# Mutating a nanobody against a bacterial ferritin-like protein

A glutamate in a short loop between two helices marks this site on a bacterial ferritin-like domain-containing protein. One helix presents arginines and a glutamine, while the other presents a leucine beside a cluster of acidic residues. The binder is a nanobody (VHH) of 119 residues.

Target sequence: MPAVTPKPVKTSDEAEDMLRFDLENEKETIRNYRRRIKQADELNEFALGEDLREILRDEQDHLNALATALGIDTPDPGIAD

Starting nanobody: QVKLQESGGGLVQPGESLTLSCAVSVRDGTPEATGWYRQAPGKQREMVASITLLGRTKYLDSVKGRFTVSRDNTKNTVKLQMNSLKPEDTAIYYCNAILIVGNELVSYWGQGTQVTVSS

The two are predicted to dock like this:
Amino acid sequence: MPAVTPKPVKTSDEAEDMLRFDLENEKETIRNYRRRIKQADELNEFALGEDLREILRDEQDHLNALATALGIDTPDPGIAD
Amino acid sequence: QVKLQESGGGLVQPGESLTLSCAVSVRDGTPEATGWYRQAPGKQREMVASITLLGRTKYLDSVKGRFTVSRDNTKNTVKLQMNSLKPEDTAIYYCNAILIVGNELVSYWGQGTQVTVSS
């Protein structure tokens, strides 16, 4: 029997690698927002700080979704710098 | 480089109104927030009004209800409508813009415009 076209075996591994890449990018994004919120508070830019906090909540939800897709606990990104 | 240029200051009597305008020139990017600070002689500079890219505003408590900040994204201008002016509003008013440069928030300032409310 000819096996003319083997099925791709690595597709789920490639998807997992892309999710892990996205997870690390999201962690860095969250660290940057956390630092910018601290800076906004120090500058008394409280309207900007509120906007950044809303964005951070969405990014935290995205991080949780990525961790769930990978079957892991959501990591703590920390603060960049 | 970011350039900020204020206009509209002057001498007025109590209860009168002024409109300050700030032309905001940014080569790359868009300010995350713009607004107005003021400084009277011998006092610290204080935030008067701020408006963010998303349209959120914040005001100093003592000017709330009297001052309105607005932004015209098509003309890259920020305006401060100052109604019911009082002698304690006398100060140099500075336009301010906050940008992300690298990963940091960076603050840029105009040269200021004098507002004097006679006592």

Numbering is sequential along each chain, with no antibody scheme applied. All structures and outcomes here come from computation, and none from an assay.

Initially, binder Y37 and S50 hydrogen-bond to the loop glutamate, target E45. The binder's CDR2 loop faces target A47 through E54, and its CDR3 loop runs along target N32 through A40. All mutations are in the binder, and each variant is built on and compared with the reference, the best design so far.

## L54R and S107V

In this model, L54R with S107V appears to leave the nanobody better at binding the target. In CDR2, R54 keeps the leucine's contact with target D51, reaches I55 and forms a salt bridge with E54. In CDR3, V107 rests against target L43, where serine had no steady contact. The backbone of binder N103 also gains a hydrogen bond to target R36.

Both a positive charge near acids and a nonpolar group near leucine make chemical sense, and either could be responsible. This variant becomes the reference.

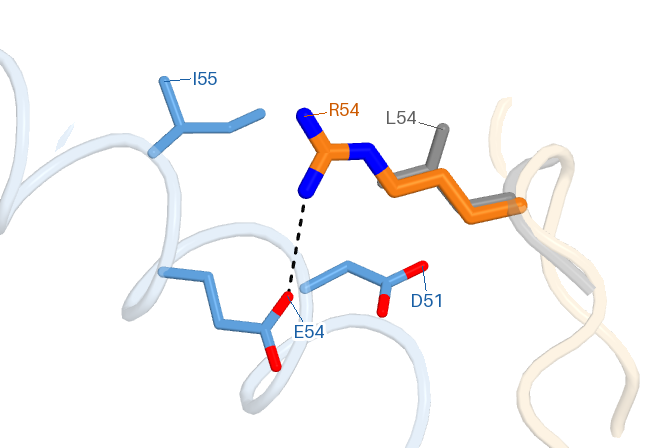
L54R beside target D51, E54 and I55, with the old side chain gray, the new one orange and target residues blue. These views use one predicted model apiece and draw its polar contacts as dashes; the text follows the consensus of the predictions, so the two can differ.

## T52K and R56H

As a result of T52K and R56H, much predicted affinity is lost. In the reference, binder T52 nestles against target A47 and L48 and hydrogen-bonds to D51, while binder R56 forms salt bridges with target D51 and E54. The variant cannot be placed reliably. Lysine may be too long for the threonine's space, and histidine is shorter than arginine and mostly uncharged.

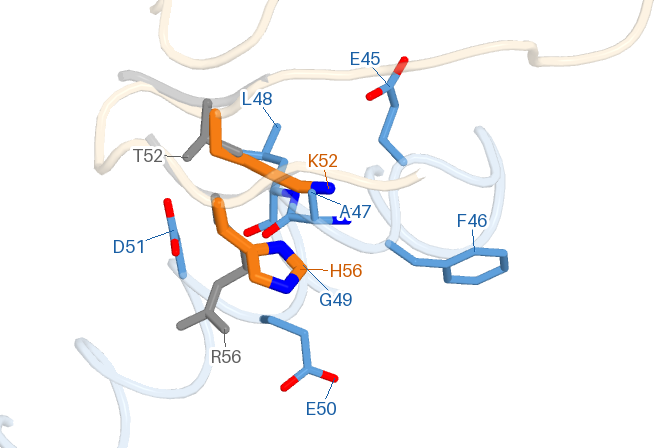
T52K and R56H laid onto the reference pose, near target A47, L48, E50 and D51.

## T52N

The T52N change alone seems to hurt predicted binding badly, and no trustworthy complex emerges. Asparagine can hydrogen-bond, but lacks threonine's branched shape and methyl group. Polarity alone is apparently insufficient against target A47, L48 and D51.

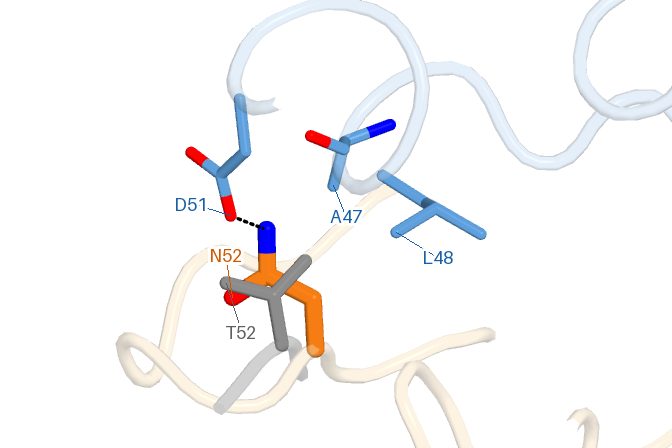
T52N with target A47, L48 and D51.

## S50G and E104Q

S50G with E104Q appears to weaken binding in the model. Binder S50 only grazes target E45 and A47 in this reference, and glycine makes no steady contact. Q104 in CDR3, like the glutamate, merely brushes target R35 and Q39. Neighboring N103 loses its contact with target N32 and its backbone bond to R36, though which mutation causes this is unclear.

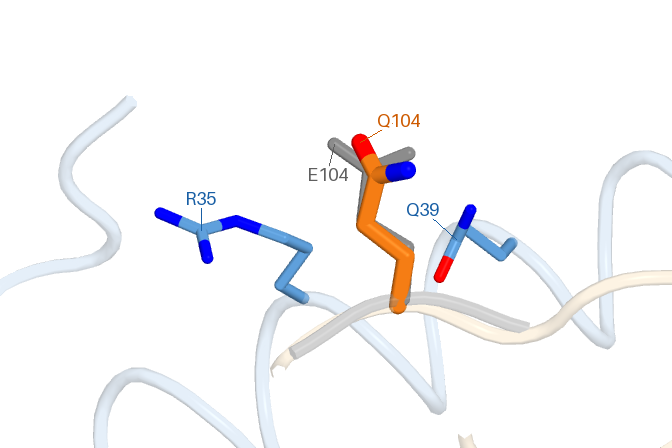
E104Q beside target R35 and Q39.

## K58I and L105S

With K58I and L105S, predicted affinity falls sharply. Binder K58 in CDR2 only skims target A47, but L105 in CDR3 lies against target R36, Q39 and A40, with its backbone hydrogen-bonded to Q39. The variant's position is uncertain. Replacing that leucine with a small polar residue is the likelier cause, although the pair cannot establish it.

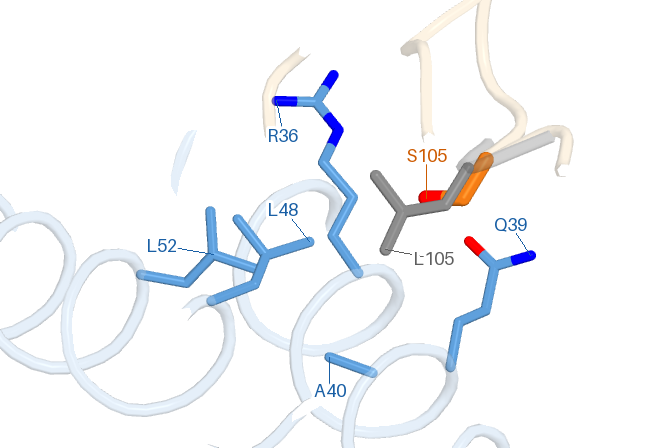
L105S laid onto the reference pose, among target R36, Q39, A40, L48 and L52.

## S50D and T52A

The S50D and T52A changes seem to do considerable harm to modelled binding. Binder D50 brings a negative charge close to target E45. A52 still touches target A47 and L48 but has no hydroxyl to offer D51. Binder R54 gains a backbone bond to target D51, while N103 loses its own to R36. Repulsion and the missing hydroxyl may both contribute.

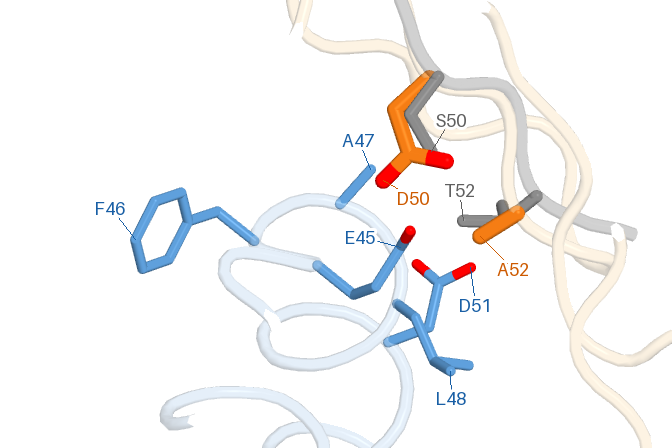
S50D and T52A near target E45, A47, L48 and D51.

## R56L and T57I

In this model, R56L with T57I leaves the nanobody worse at binding. Leucine preserves the arginine's packing against target A47, E50 and D51, but cannot form its salt bridges. Next door in CDR2, I57 loses threonine's faint contact with target A47. A new salt bridge from binder K58 to target E50 apparently does not compensate.

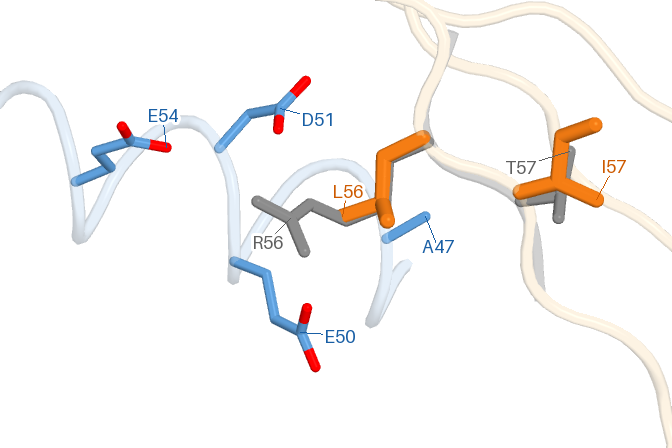
R56L and T57I beside target A47, E50, D51 and E54.

## R56Y and I100Y

Predicted affinity drops steeply as a result of R56Y and I100Y. Y56 keeps the packing but gives up the salt bridges. In CDR3, Y100 retains isoleucine's contact with target R36 and adds a hydrogen bond to it.

Elsewhere, binder R54 switches its salt bridge from target E54 to D51, N103 gains contacts with target R35 and Q39, and binder T52 and I98 lose touch with target L48. The bulky rings may shift the interface away from that leucine.

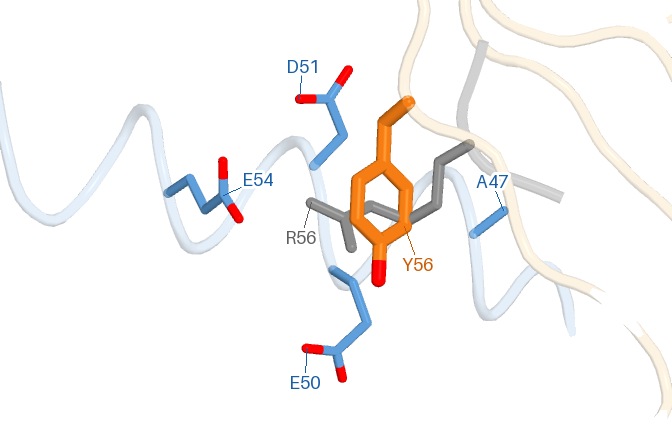
R56Y beside target A47, E50, D51 and E54.

## T52N and R56M

Combining T52N with R56M seems to hurt greatly in the prediction, which offers no dependable placement. Methionine is long and flexible like arginine, but has no charge for target D51 and E54. Since T52N alone is already so damaging, little can be learned about methionine here.

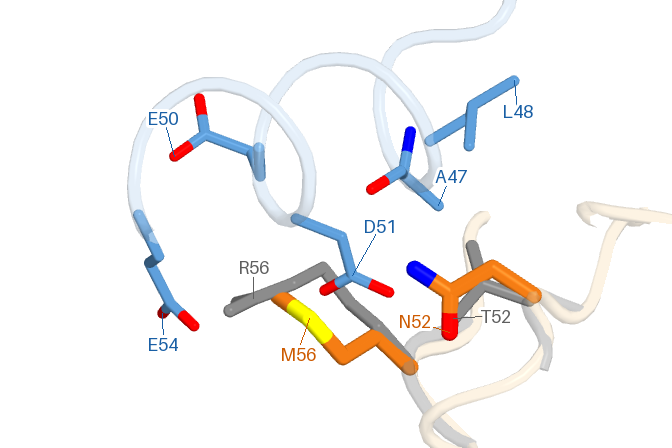
T52N and R56M laid onto the reference pose, near target A47, L48, D51 and E54.

## R56E

R56E appears to make the nanobody a weaker binder in the model. Glutamate still touches target A47 and E50, but trades the salt bridges for a like charge near E50 and D51. Binder R54 also loses its bridge to target E54, while K58 gains one to E50. This single mutation suggests that the acidic patch prefers a positive partner.

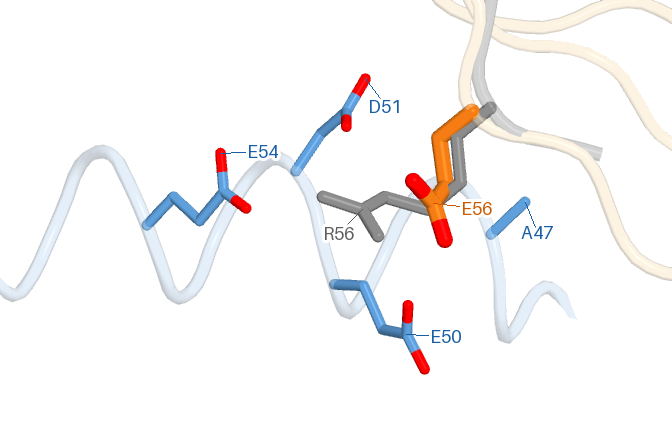
R56E facing target E50, D51 and E54.

## N103Q

As a result of N103Q, predicted affinity is neither gained nor lost. Glutamine keeps the contact with target N32 and the backbone bond to R36, and its longer side chain hydrogen-bonds to R35. The extra bond brings no evident benefit, perhaps because water competes for it. The reference keeps N103.

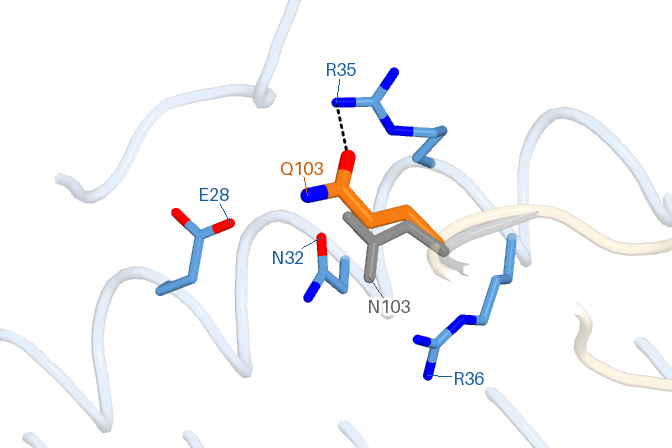
N103Q near target N32, R35 and R36.

## T52Q and R54I

The T52Q and R54I changes seem to damage predicted binding severely, leaving the complex ill-defined. Glutamine may overfill the threonine's space beside target A47, L48 and D51, and isoleucine cannot replace the salt bridge to target E54. Their separate costs are unknown.

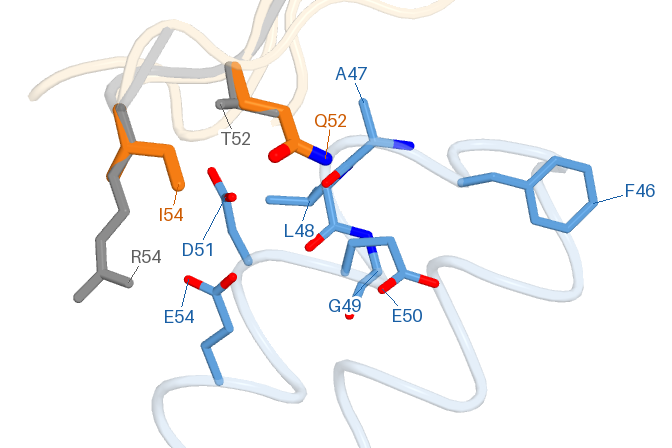
T52Q and R54I laid onto the reference pose, near target A47, L48, D51 and E54.

## L105A

In this model, L105A alone leaves the nanobody far worse at binding, with no reliable position on the target. Alanine could in principle still make the backbone bond to target Q39, so the likely loss is leucine's nonpolar bulk against R36, Q39 and A40.

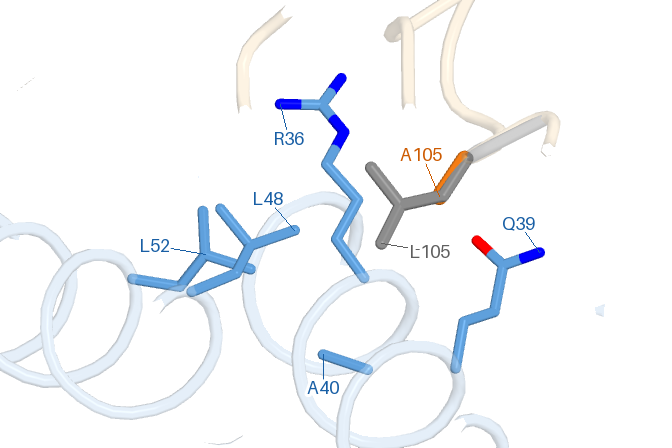
L105A laid onto the reference pose, among target R36, Q39, A40, L48 and L52.

## N103Q and E104N

With N103Q and E104N together, predicted affinity is gained. Q103 keeps its contacts with target N32 and R36, and both packs against and hydrogen-bonds to R35. N104 settles against target Q39 and hydrogen-bonds to it, where glutamate made only glancing contact.

Because N103Q alone is neutral, the gain probably comes from the short amide at 104, by itself or in cooperation with Q103. Both mutations enter the reference.

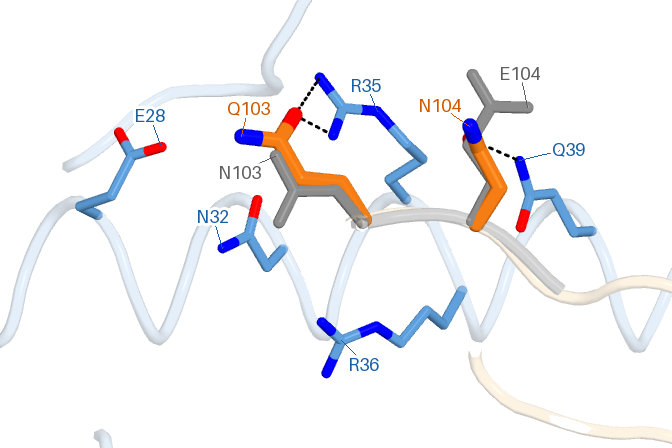
N103Q and E104N along target N32, R35, R36 and Q39.

## K58Q

The K58Q change seems to help predicted binding. Where lysine hardly reaches target A47, glutamine hydrogen-bonds to the backbone of N44, F46 and A47 and rests on F46. An amide both donates and accepts hydrogen bonds, which plausibly suits this exposed backbone.

Binder M47 now touches target E45, S50 hydrogen-bonds to it again, and R54 gains a backbone bond to target D51 while leaving I55. This variant becomes the reference.

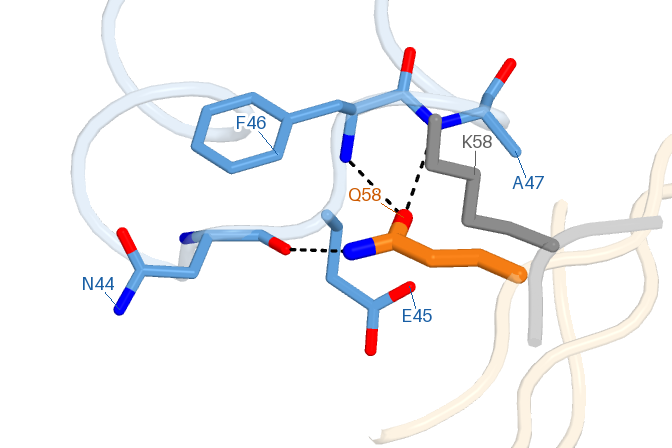
K58Q beside target N44, E45, F46 and A47.

## R56N and I98L

R56N with I98L appears to leave modelled binding weaker. N56 hydrogen-bonds to target E50 and the backbone of A47, but the salt bridges to D51 and E54 disappear, as does binder R54's backbone bond to D51. In CDR3, L98 touches target E45 and L48 as isoleucine does. Binder E32 and L105 gain contact with target L48, so the missing charge is the likelier explanation.

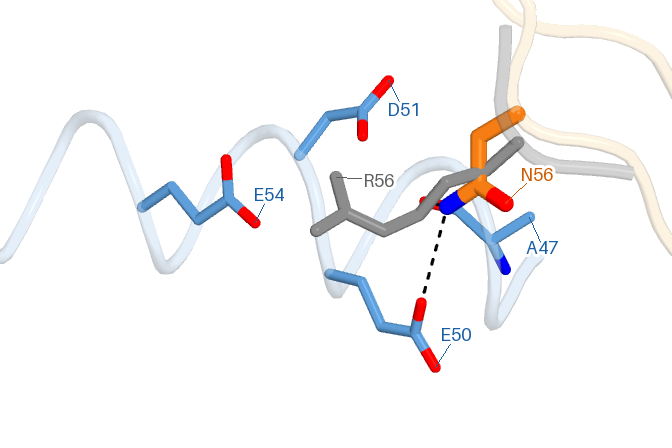
R56N beside target A47, E50, D51 and E54.

## I98R and I100V

As a result of I98R and I100V, predicted affinity is lost. R98 keeps isoleucine's contacts and adds a salt bridge to target E45, and V100 still touches target R36. However, although binder L105 reaches target L48, it slips off Q39, V107 leaves target L43, and Q103 loses its backbone bond to R36. The new charge pair apparently cannot offset a less well seated CDR3.

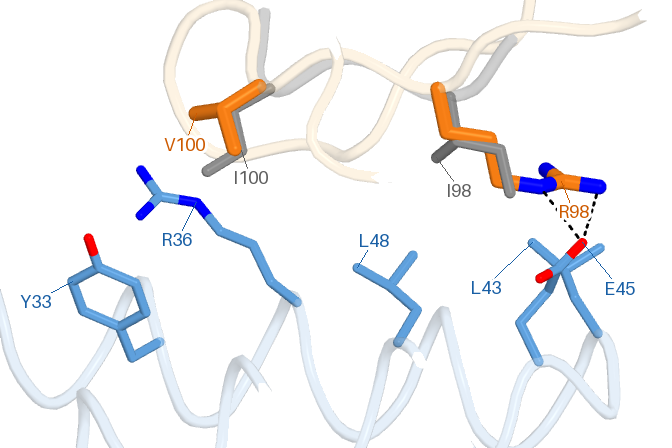
I98R and I100V near target R36, L43, E45 and L48.

## Q58W and I98W

The Q58W and I98W changes seem to hurt predicted binding a great deal. W58 stays against target F46 but forfeits glutamine's hydrogen bonds to the target backbone. W98 adds contact with target L43 and a hydrogen bond to E45. Despite some new packing nearby, binder S50 and N104 lose their bonds to target E45 and Q39, and V107 loses L43. The large rings may displace their neighbors.

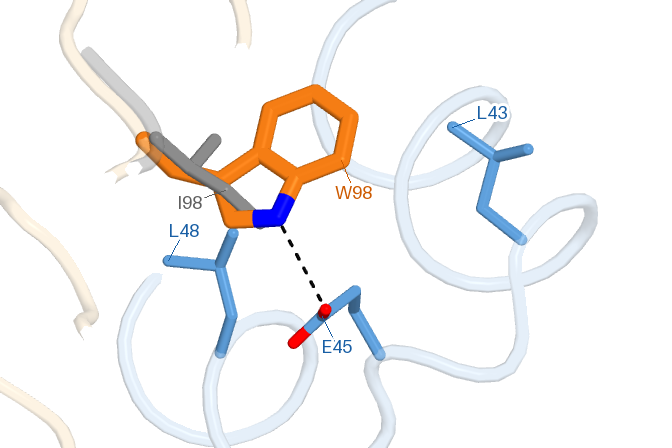
I98W among target L43, E45 and L48.

## R54K and L105H

In this model, R54K with L105H leaves the nanobody much worse at binding, and its placement is unresolved. Lysine preserves the charge facing target E54, whereas histidine puts a polar ring where leucine meets target R36, Q39 and A40. Given L105A, histidine is the stronger suspect, though lysine is not tested alone.

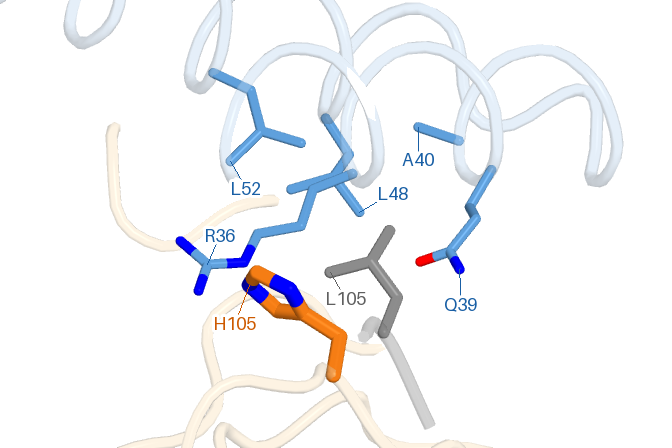
L105H laid onto the reference pose, among target R36, Q39, A40, L48 and L52.

## The final design

The best design overall is the K58Q variant, carrying L54R, K58Q, N103Q, E104N and S107V. Its interface is modelled with confidence, and it is predicted to bind far better than the starting nanobody.

Final sequence: QVKLQESGGGLVQPGESLTLSCAVSVRDGTPEATGWYRQAPGKQREMVASITLRGRTQYLDSVKGRFTVSRDNTKNTVKLQMNSLKPEDTAIYYCNAILIVGQNLVVYWGQGTQVTVSS

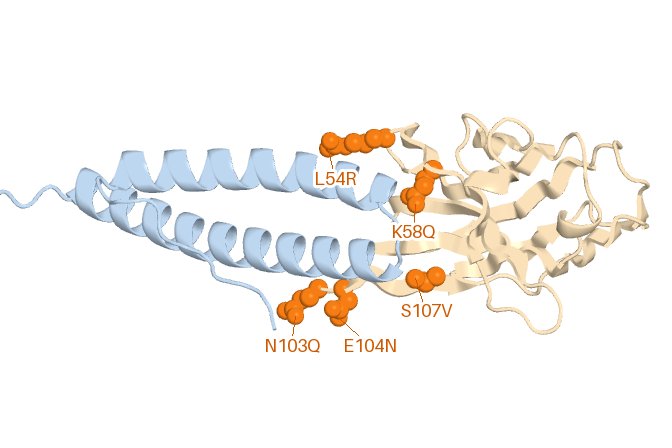
The final complex, with the target pale blue, the binder pale orange and side chains that differ from the start as orange spheres.

## What this target wants from a binder

The predictions favor keeping binder T52, small and hydroxyl-bearing, against target A47, L48 and D51, and the nonpolar L105 against target R36, Q39 and A40. Every variant that replaces either fares far worse.

They also favor arginine at binder 56 facing target D51 and E54, and glutamine at 58 for the backbone around the target's loop. With less certainty, since these arrive in pairs, they favor arginine at 54, asparagine at 104 for target Q39 and valine at 107 for target L43. Position 103 accepts either amide. The best design retains Y37 and S50 as hydrogen-bond partners for target E45, and isoleucines at 98 and 100.

The predictions argue against acidic side chains near target E45, E50 or D51, and against large aromatics at binder 56, 58, 98 or 100, though those are only tested in pairs. An added hydrogen bond or salt bridge is no assurance of a predicted gain, especially when existing contacts are lost alongside it.